Student: The site on this target includes a tryptophan, set on a strand near an arginine-rich stretch. The target is a DUF2188 domain-containing protein from Caulobacterales, possibly just one domain of it, and the design is an 87-residue minibinder.

Target: MALLISVAPTGDGWAVSSDVLENDLTFERGGRAEAAARSLAGRWAEKGANAEVRIFLKDGALAGRILHPAYGRPEVLAG

Starting binder: SLKSAKELKEELYERFFFRESNDFEAENPELAKRMKKARKFAKKKVKEIEKLIDEKVPDEEDEKALEEIEDKIDDAWDASIEIIAKN

The two are predicted to dock like this:
Amino acid sequence: MALLISVAPTGDGWAVSSDVLENDLTFERGGRAEAAARSLAGRWAEKGANAEVRIFLKDGALAGRILHPAYGRPEVLAG
Amino acid sequence: SLKSAKELKEELYERFFFRESNDFEAENPELAKRMKKARKFAKKKVKEIEKLIDEKVPDEEDEKALEEIEDKIDDAWDASIEIIAKN
């Protein structure tokens, strides 16, 4: 149901991966990778998909999640 | 064609106030502590970048100033991640 977009470090930089990408997007800097992932998530949300960006550390720990609701604006729900 | 100062500030807040839609503190208390530290660091950087936006990015097309602001946002983001990633 929700489209997952992962942002994770690689040996040389960072990668953005998702089922909607034929090939990972690669970046030297994490901030550029995150910005690209947010743009991708926003584009799919405009098309009616719920999307979620997940940011991972080198050891595999989850450092962040950003929800992009379908047709909506990104929201953070505290409850 | 270029972003306004207001648009840049909105983008800045969205990128640096890590949303709490899902709290993963329970899996790793040490990680949660580092995330809190990174959030404090990010709040300071956000205030610094806000001032820079007000100073250098009027509603005019200034590609050099925009590039400088974007680079500083990326530097702050990368530094925040380094804080989270440390022991």
């Amino acid at each position: 149901m929700a489209l997952l977009i992962s942002v994770a470090p690689t040996g040389d930089g960072w990668a953005v991966s998702s089922d909607v990408l034929e090939n990972d997007l690669t970046f030297e800097r994490g901030g550029r990778a995150e910005a690209a992932a947010r743009s991708l998530a926003g584009r799919w949300a405009e098309k009616g998909a719920n999307a979620e960006v997940r940011i991972f550390l080198k050891d595999g720990a989850l450092a962040g999640r950003i929800l992009h609701p379908a047709y909506g604006r990104p929201e953070v729900l505290a409850g | 064609s270029l972003k306004s100062a207001k648009e840049l500030k909105e983008e800045l807040y969205e990128r640096f106030f890590f949303r709490e839609s899902n709290d993963f503190e329970a899996e790793n208390p040490e990680l949660a502590k580092r995330m809190k530290k990174a959030r404090k660091f990010a709040k300071k950087k956000v205030k610094e970048i806000e001032k820079l936006i007000d100073e250098k990015v009027p509603d005019e097309e200034d590609e050099k100033a925009l590039e400088e602001i974007e680079d500083k946002i990326d530097d702050a983001w990368d530094a925040s991640i380094e804080i989270i990633a440390k022991n």

How do they meet?

Tutor: That tryptophan, the target's Trp14, lies against Trp77 and Ile81 of the binder's third helix. Binder Asp71, Asp74, Asp75 and Asp78 form salt bridges with target Arg29 or Arg32, while the first helix reaches target Arg38. All structures and outcomes here are computed, so they predict binding rather than measure it. Each candidate is compared with the incumbent, the best design so far.

Student: What does E14A do in the binder's first helix?

Tutor: Predicted affinity rises, and this candidate becomes the incumbent. Glu14 forms a salt bridge with target Arg38 and touches Pro74, whereas Ala14 hydrogen-bonds to Arg38 through its backbone. Binder Phe17 now rests against that arginine too. The shorter side chain may allow a fit that outweighs the lost charge pair.

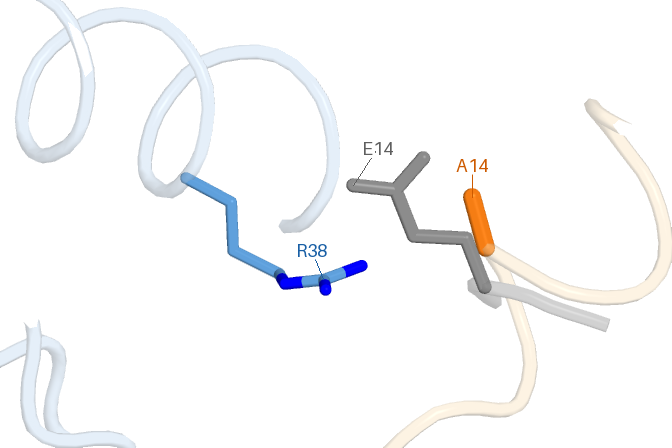
E14A near target Arg38, with the old binder overlaid on the new pose, the old side chain gray, the new one orange and target residues blue. Dashes in these pictures mark polar contacts in a single prediction; the text follows the consensus of the predictions, so the two can differ.

Student: What about R15Y with D23P?

Tutor: The ranking is about the same, so the incumbent stays. In the first helix, Tyr15 keeps the arginine's contact with target Gly31 and removes a positive charge near target Arg32. Loop position 23 has no lasting contact as either residue. Any relief from repulsion brings no net gain in this pair.

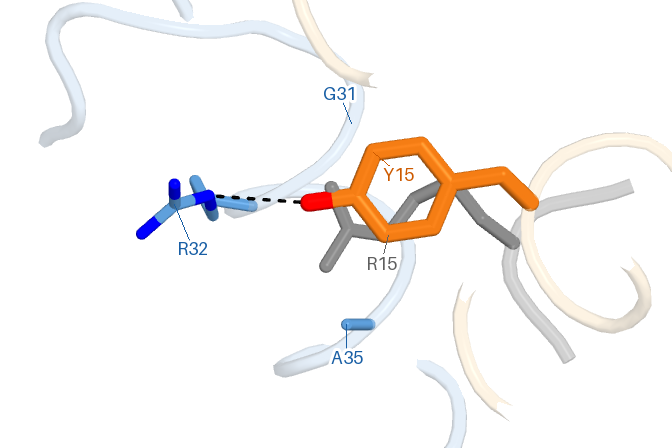
R15Y beside target Gly31, Arg32 and Ala35.

Student: And A14S with F18V, both in the first helix?

Tutor: That candidate ranks lower. Ser14 loses the backbone hydrogen bond to target Arg38, and Val18 loses the phenylalanine's faint contact with target Glu34. The binder shifts, and its Phe17 leaves Arg38. Weaker packing there could be the cause, but neither substitution can be singled out.

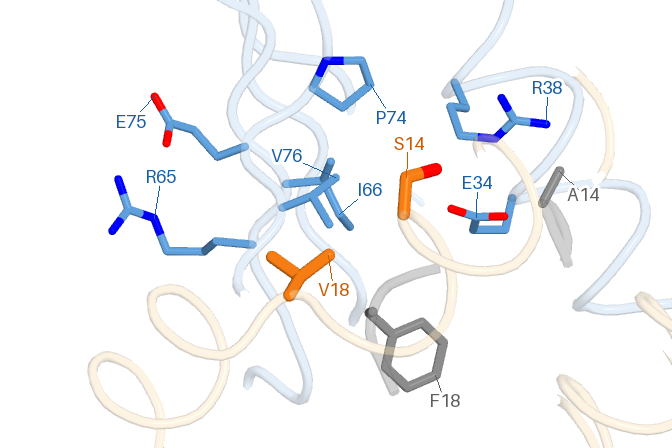
A14S and F18V with target Glu34, Arg38, Arg65, Ile66, Pro74, Glu75 and Val76.

Student: How does F24K fare, in the loop after that helix?

Tutor: Predicted affinity is essentially unchanged. Phe24 lies against target Ala63 and Gly64, while lysine finds no stable partner. The ring's contact appears dispensable in this incumbent.

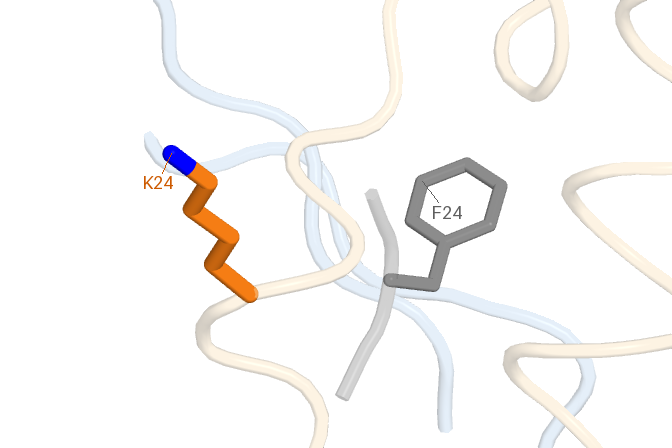
F24K with the old binder overlaid on the new pose and no target residue near enough to draw.

Student: And F24M at the same position?

Tutor: It also ranks level. Flexible, nonpolar methionine touches target Leu62 in place of Ala63 and Gly64. With three quite different side chains performing alike, the position looks tolerant, and Phe24 stays.

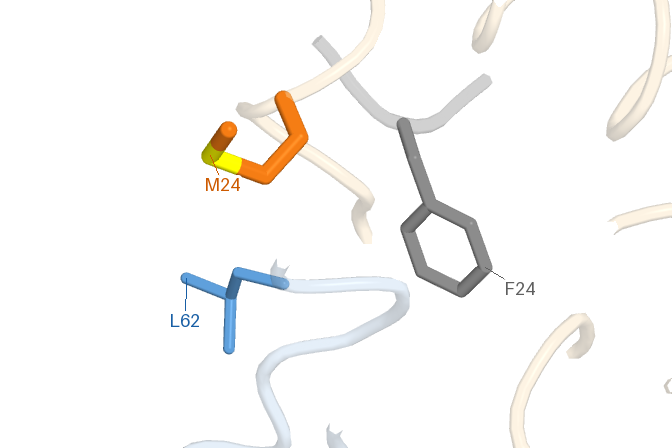
F24M near target Leu62, with the old binder overlaid on the new pose.

Student: What happens with N22R in that loop?

Tutor: Predicted affinity falls. Asn22 only grazes target Val76, and arginine makes no persistent contact. The pose moves, separating binder Phe17 from target Arg38 and binder Phe24 from target Ala63. Added positive charge may suit this arginine-rich target poorly, though no direct repulsion shows.

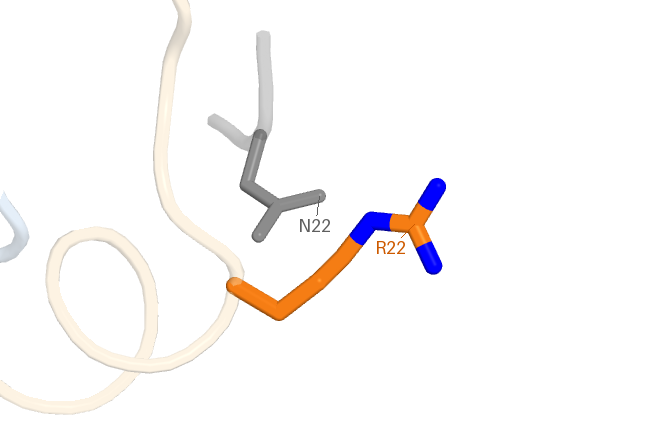
N22R with the old binder overlaid on the new pose and no target residue within drawing range.

Student: What does M35Y do in the second helix?

Tutor: The ranking hardly moves. Met35 sits against target Ala63, while the stiffer tyrosine just brushes Ala63 and Val76. Binder Phe24 loses Ala63 as well, so packing there seems to matter little.

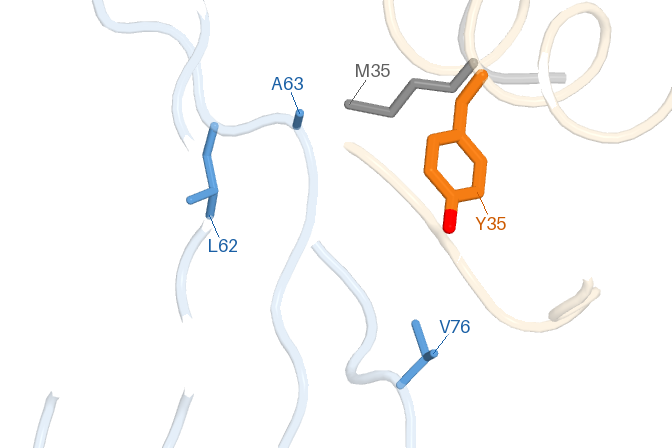
M35Y near target Leu62, Ala63 and Val76.

Student: And I84L, toward the end of the third helix?

Tutor: Predicted affinity holds steady, and the incumbent remains. Leucine keeps isoleucine's contact with target Leu57 but loses Ala63. The pose changes, moving binder Phe17 from target Arg38 to Glu34 and Ile55. Either branched hydrocarbon apparently suits Leu57.

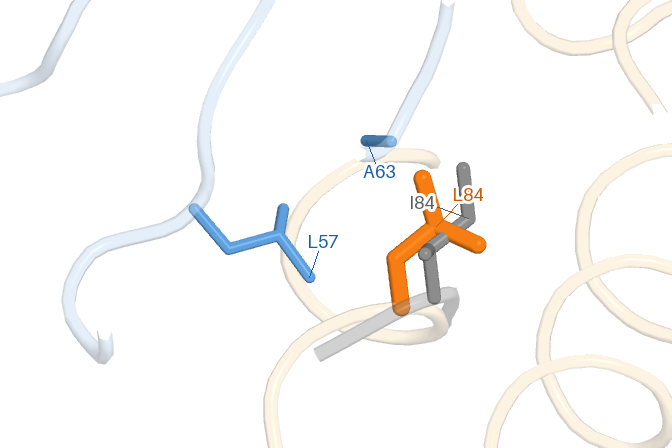
I84L beside target Leu57 and Ala63.

Student: What comes of A14W with F18E?

Tutor: They rank about level with the incumbent. Binder Trp14 retains the backbone hydrogen bond to target Arg38 and adds packing against Ala35 and Arg38. Glu18 only skims Arg38, much as Phe18 skims target Glu34. So position 14 need not be small, at least in this pair. The backbone bond may be the more useful feature, since the alanine and tryptophan designs have it and the lower-ranking glutamate and serine designs lack it.

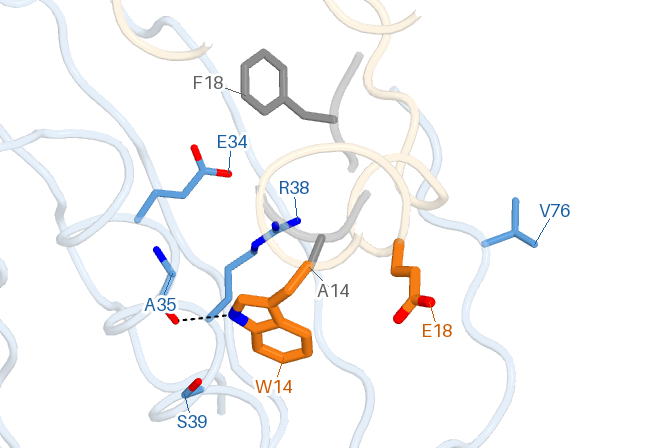
A14W and F18E with target Glu34, Ala35, Arg38, Ser39 and Val76.

Student: How about D74T in the third helix?

Tutor: This candidate ranks higher and takes over as incumbent. Threonine gives up the aspartate's salt bridge to target Arg32, but still lies against Arg29 and Arg32 and adds Gly31. The binder repositions, its Glu10 pairing with target Arg73 and its Arg15 no longer crowding Arg32. The gain may come from that wider rearrangement.

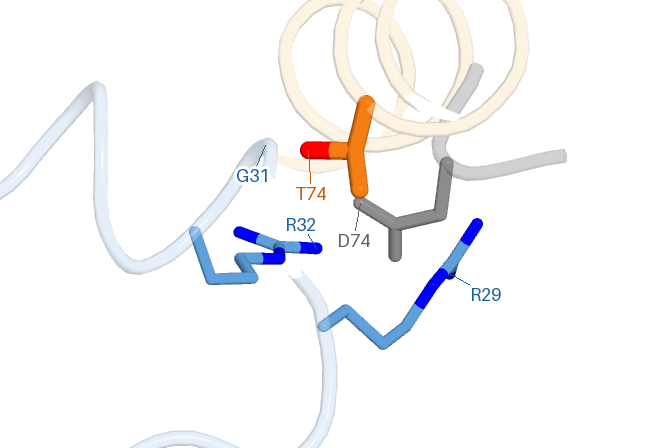
D74T among target Arg29, Gly31 and Arg32.

Student: What about E10K in the first helix with D71Y in the third?

Tutor: Predicted affinity drops. Lys10 puts a positive charge beside target Arg73, where glutamate makes a salt bridge. Tyr71 loses the aspartate's bridge to target Arg32 and only grazes Arg29. Both remove an acid facing an arginine, a plausible cost, though their shares are unknown.

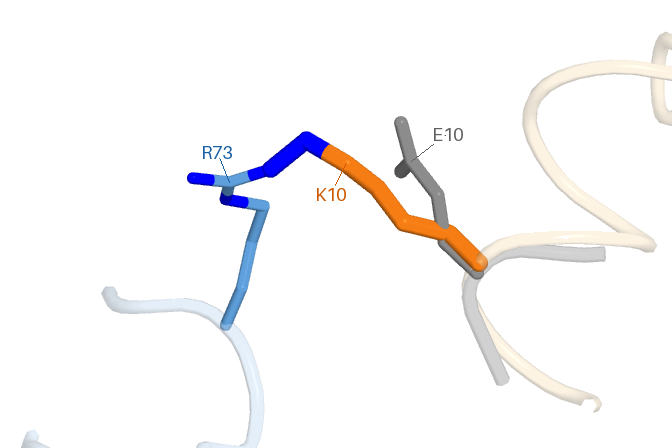
E10K beside target Arg73.

Student: And E20M in the first helix, together with T74D?

Tutor: Predicted affinity rises, making this the new incumbent. Asp74 regains its salt bridge to target Arg32. The pose shifts, restoring the contacts of binder Ala14 and Phe17 with target Arg38, while binder Glu10 leaves target Arg73. This design differs from the earlier E14A incumbent only by E20M, so methionine appears to help in the Asp74 background. Neither Glu20 nor Met20 holds a target contact, so direct contacts don't explain why.

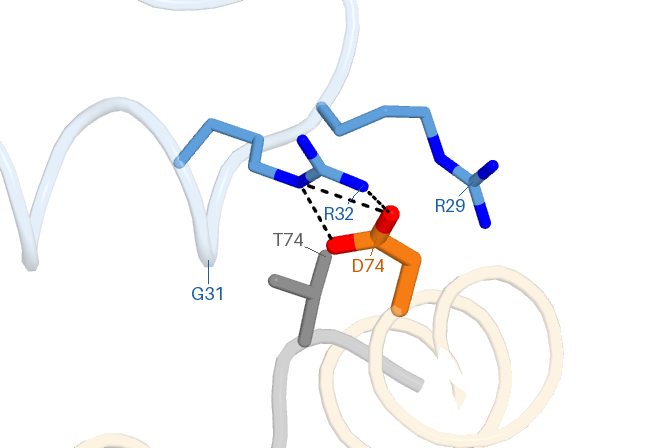
T74D among target Arg29, Gly31 and Arg32.

Student: What do S21E in the loop and D75K in the third helix do?

Tutor: That candidate ranks far lower. Glu21 loses the serine's contact with target Val76, and Lys75 forfeits the aspartate's salt bridge to target Arg29. Binder Asp23 also leaves Val76, and binder Phe17 leaves target Pro74. A charge by a nonpolar valine and a reversed charge by an arginine could both hurt, but neither is tested alone.

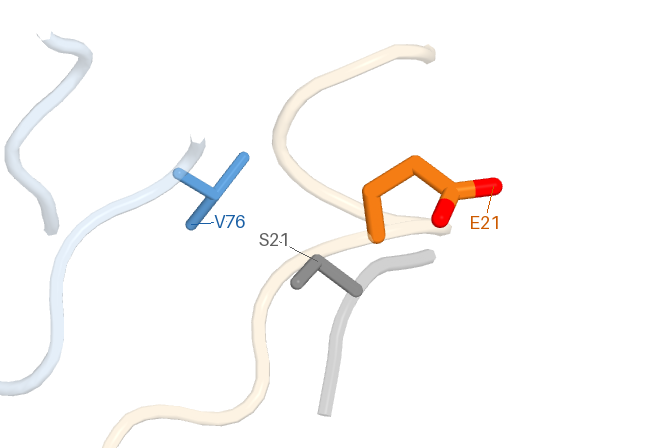
S21E near target Val76.

Student: How does A85S fare, near the binder's C-terminus?

Tutor: Predicted affinity falls. Alanine and serine both make only marginal contact with target Leu57, and binder Trp77 even gains a hydrogen bond to target Glu34. The contacts offer little explanation, though serine is more polar and less favorable in a helix.

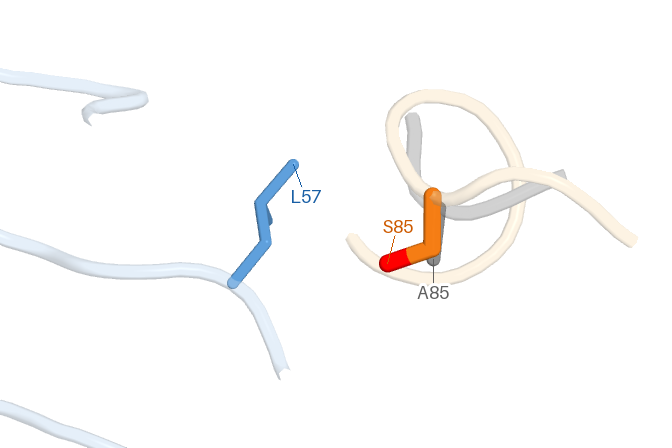
A85S near target Leu57.

Student: And L66K in the third helix?

Tutor: It ranks lower. Neither side chain has a lasting target contact, yet the pose shifts. Binder Phe17 loses target Arg38 and Pro74, and binder Phe18 loses target Ile55. Leucine may support the helical bundle in a way charged lysine cannot.

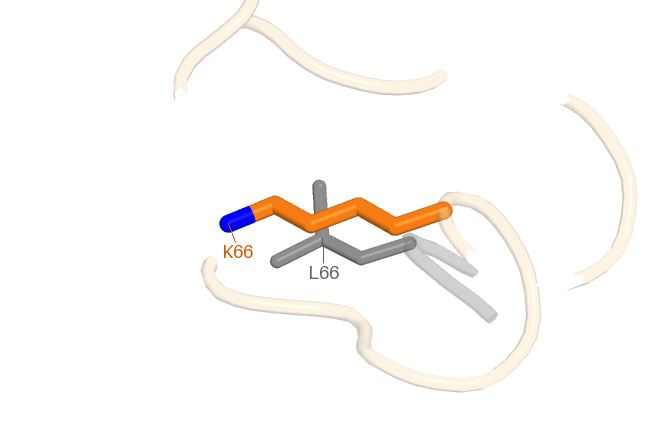
L66K, with no target residue close enough to appear.

Student: What about K36E in the second helix with D74T?

Tutor: Predicted affinity falls. Position 36 stays out of regular contact, while Thr74 again trades the salt bridge to target Arg32 for contact with Gly31. Binder Glu10 pairs with target Arg73 again, and binder Ala14 and Phe17 lose target Arg38. Since D74T helps earlier, either K36E is costly or threonine's benefit does not carry over to the Met20 background.

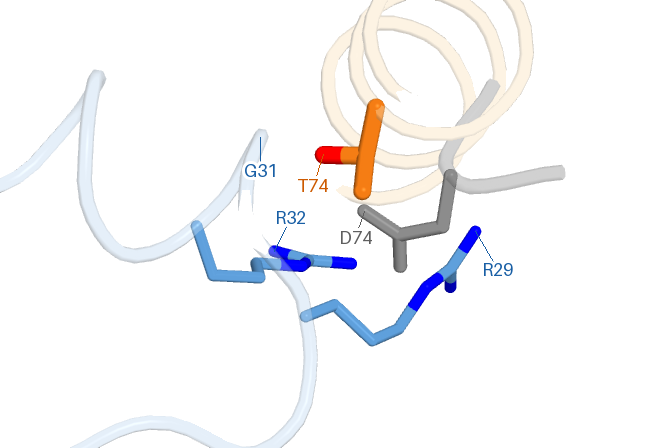
D74T with target Arg29, Gly31 and Arg32.

Student: Which design comes out best overall?

Tutor: The one carrying E14A and E20M, with Asp74 as at the start. It ranks far higher than the starting binder, and its interface is predicted with confidence.

Final binder: SLKSAKELKEELYARFFFRMSNDFEAENPELAKRMKKARKFAKKKVKEIEKLIDEKVPDEEDEKALEEIEDKIDDAWDASIEIIAKN

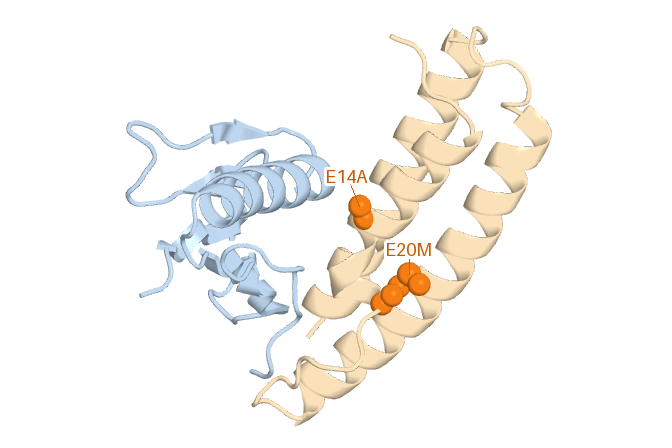
The whole final complex, with the target pale blue, the binder pale orange and side chains that differ from the start shown as orange spheres.

Student: So what does this target want from a binder?

Tutor: The predictions favor an acidic helix face toward target Arg29 and Arg32. Binder Asp75 and Asp78 pair with Arg29, and Glu70 and Asp74 with Arg32, although threonine can serve at 74 in one background. Binder Trp77 and Ile81 cover target Trp14, a nonpolar arrangement that is never varied, and either isoleucine or leucine at binder position 84 suits target Leu57.

At target Arg38, they favor a backbone hydrogen bond from binder position 14, with alanine preferred to glutamate and Phe17 packed alongside. In the best design, binder Phe18 lies against target Ile55, Ile66 and Val76, and small Ser21 also meets Val76. Binder Phe24 spreads over the stretch around target Ala63, though it proves replaceable in an earlier incumbent.

The predictions also favor nonpolar binder residues with little or no target contact, namely Met20, Leu66 and Ala85. Avoid making 66 or 85 polar, putting arginine at 22, or combining the loss of acids that face the target's arginines with new positive charge there.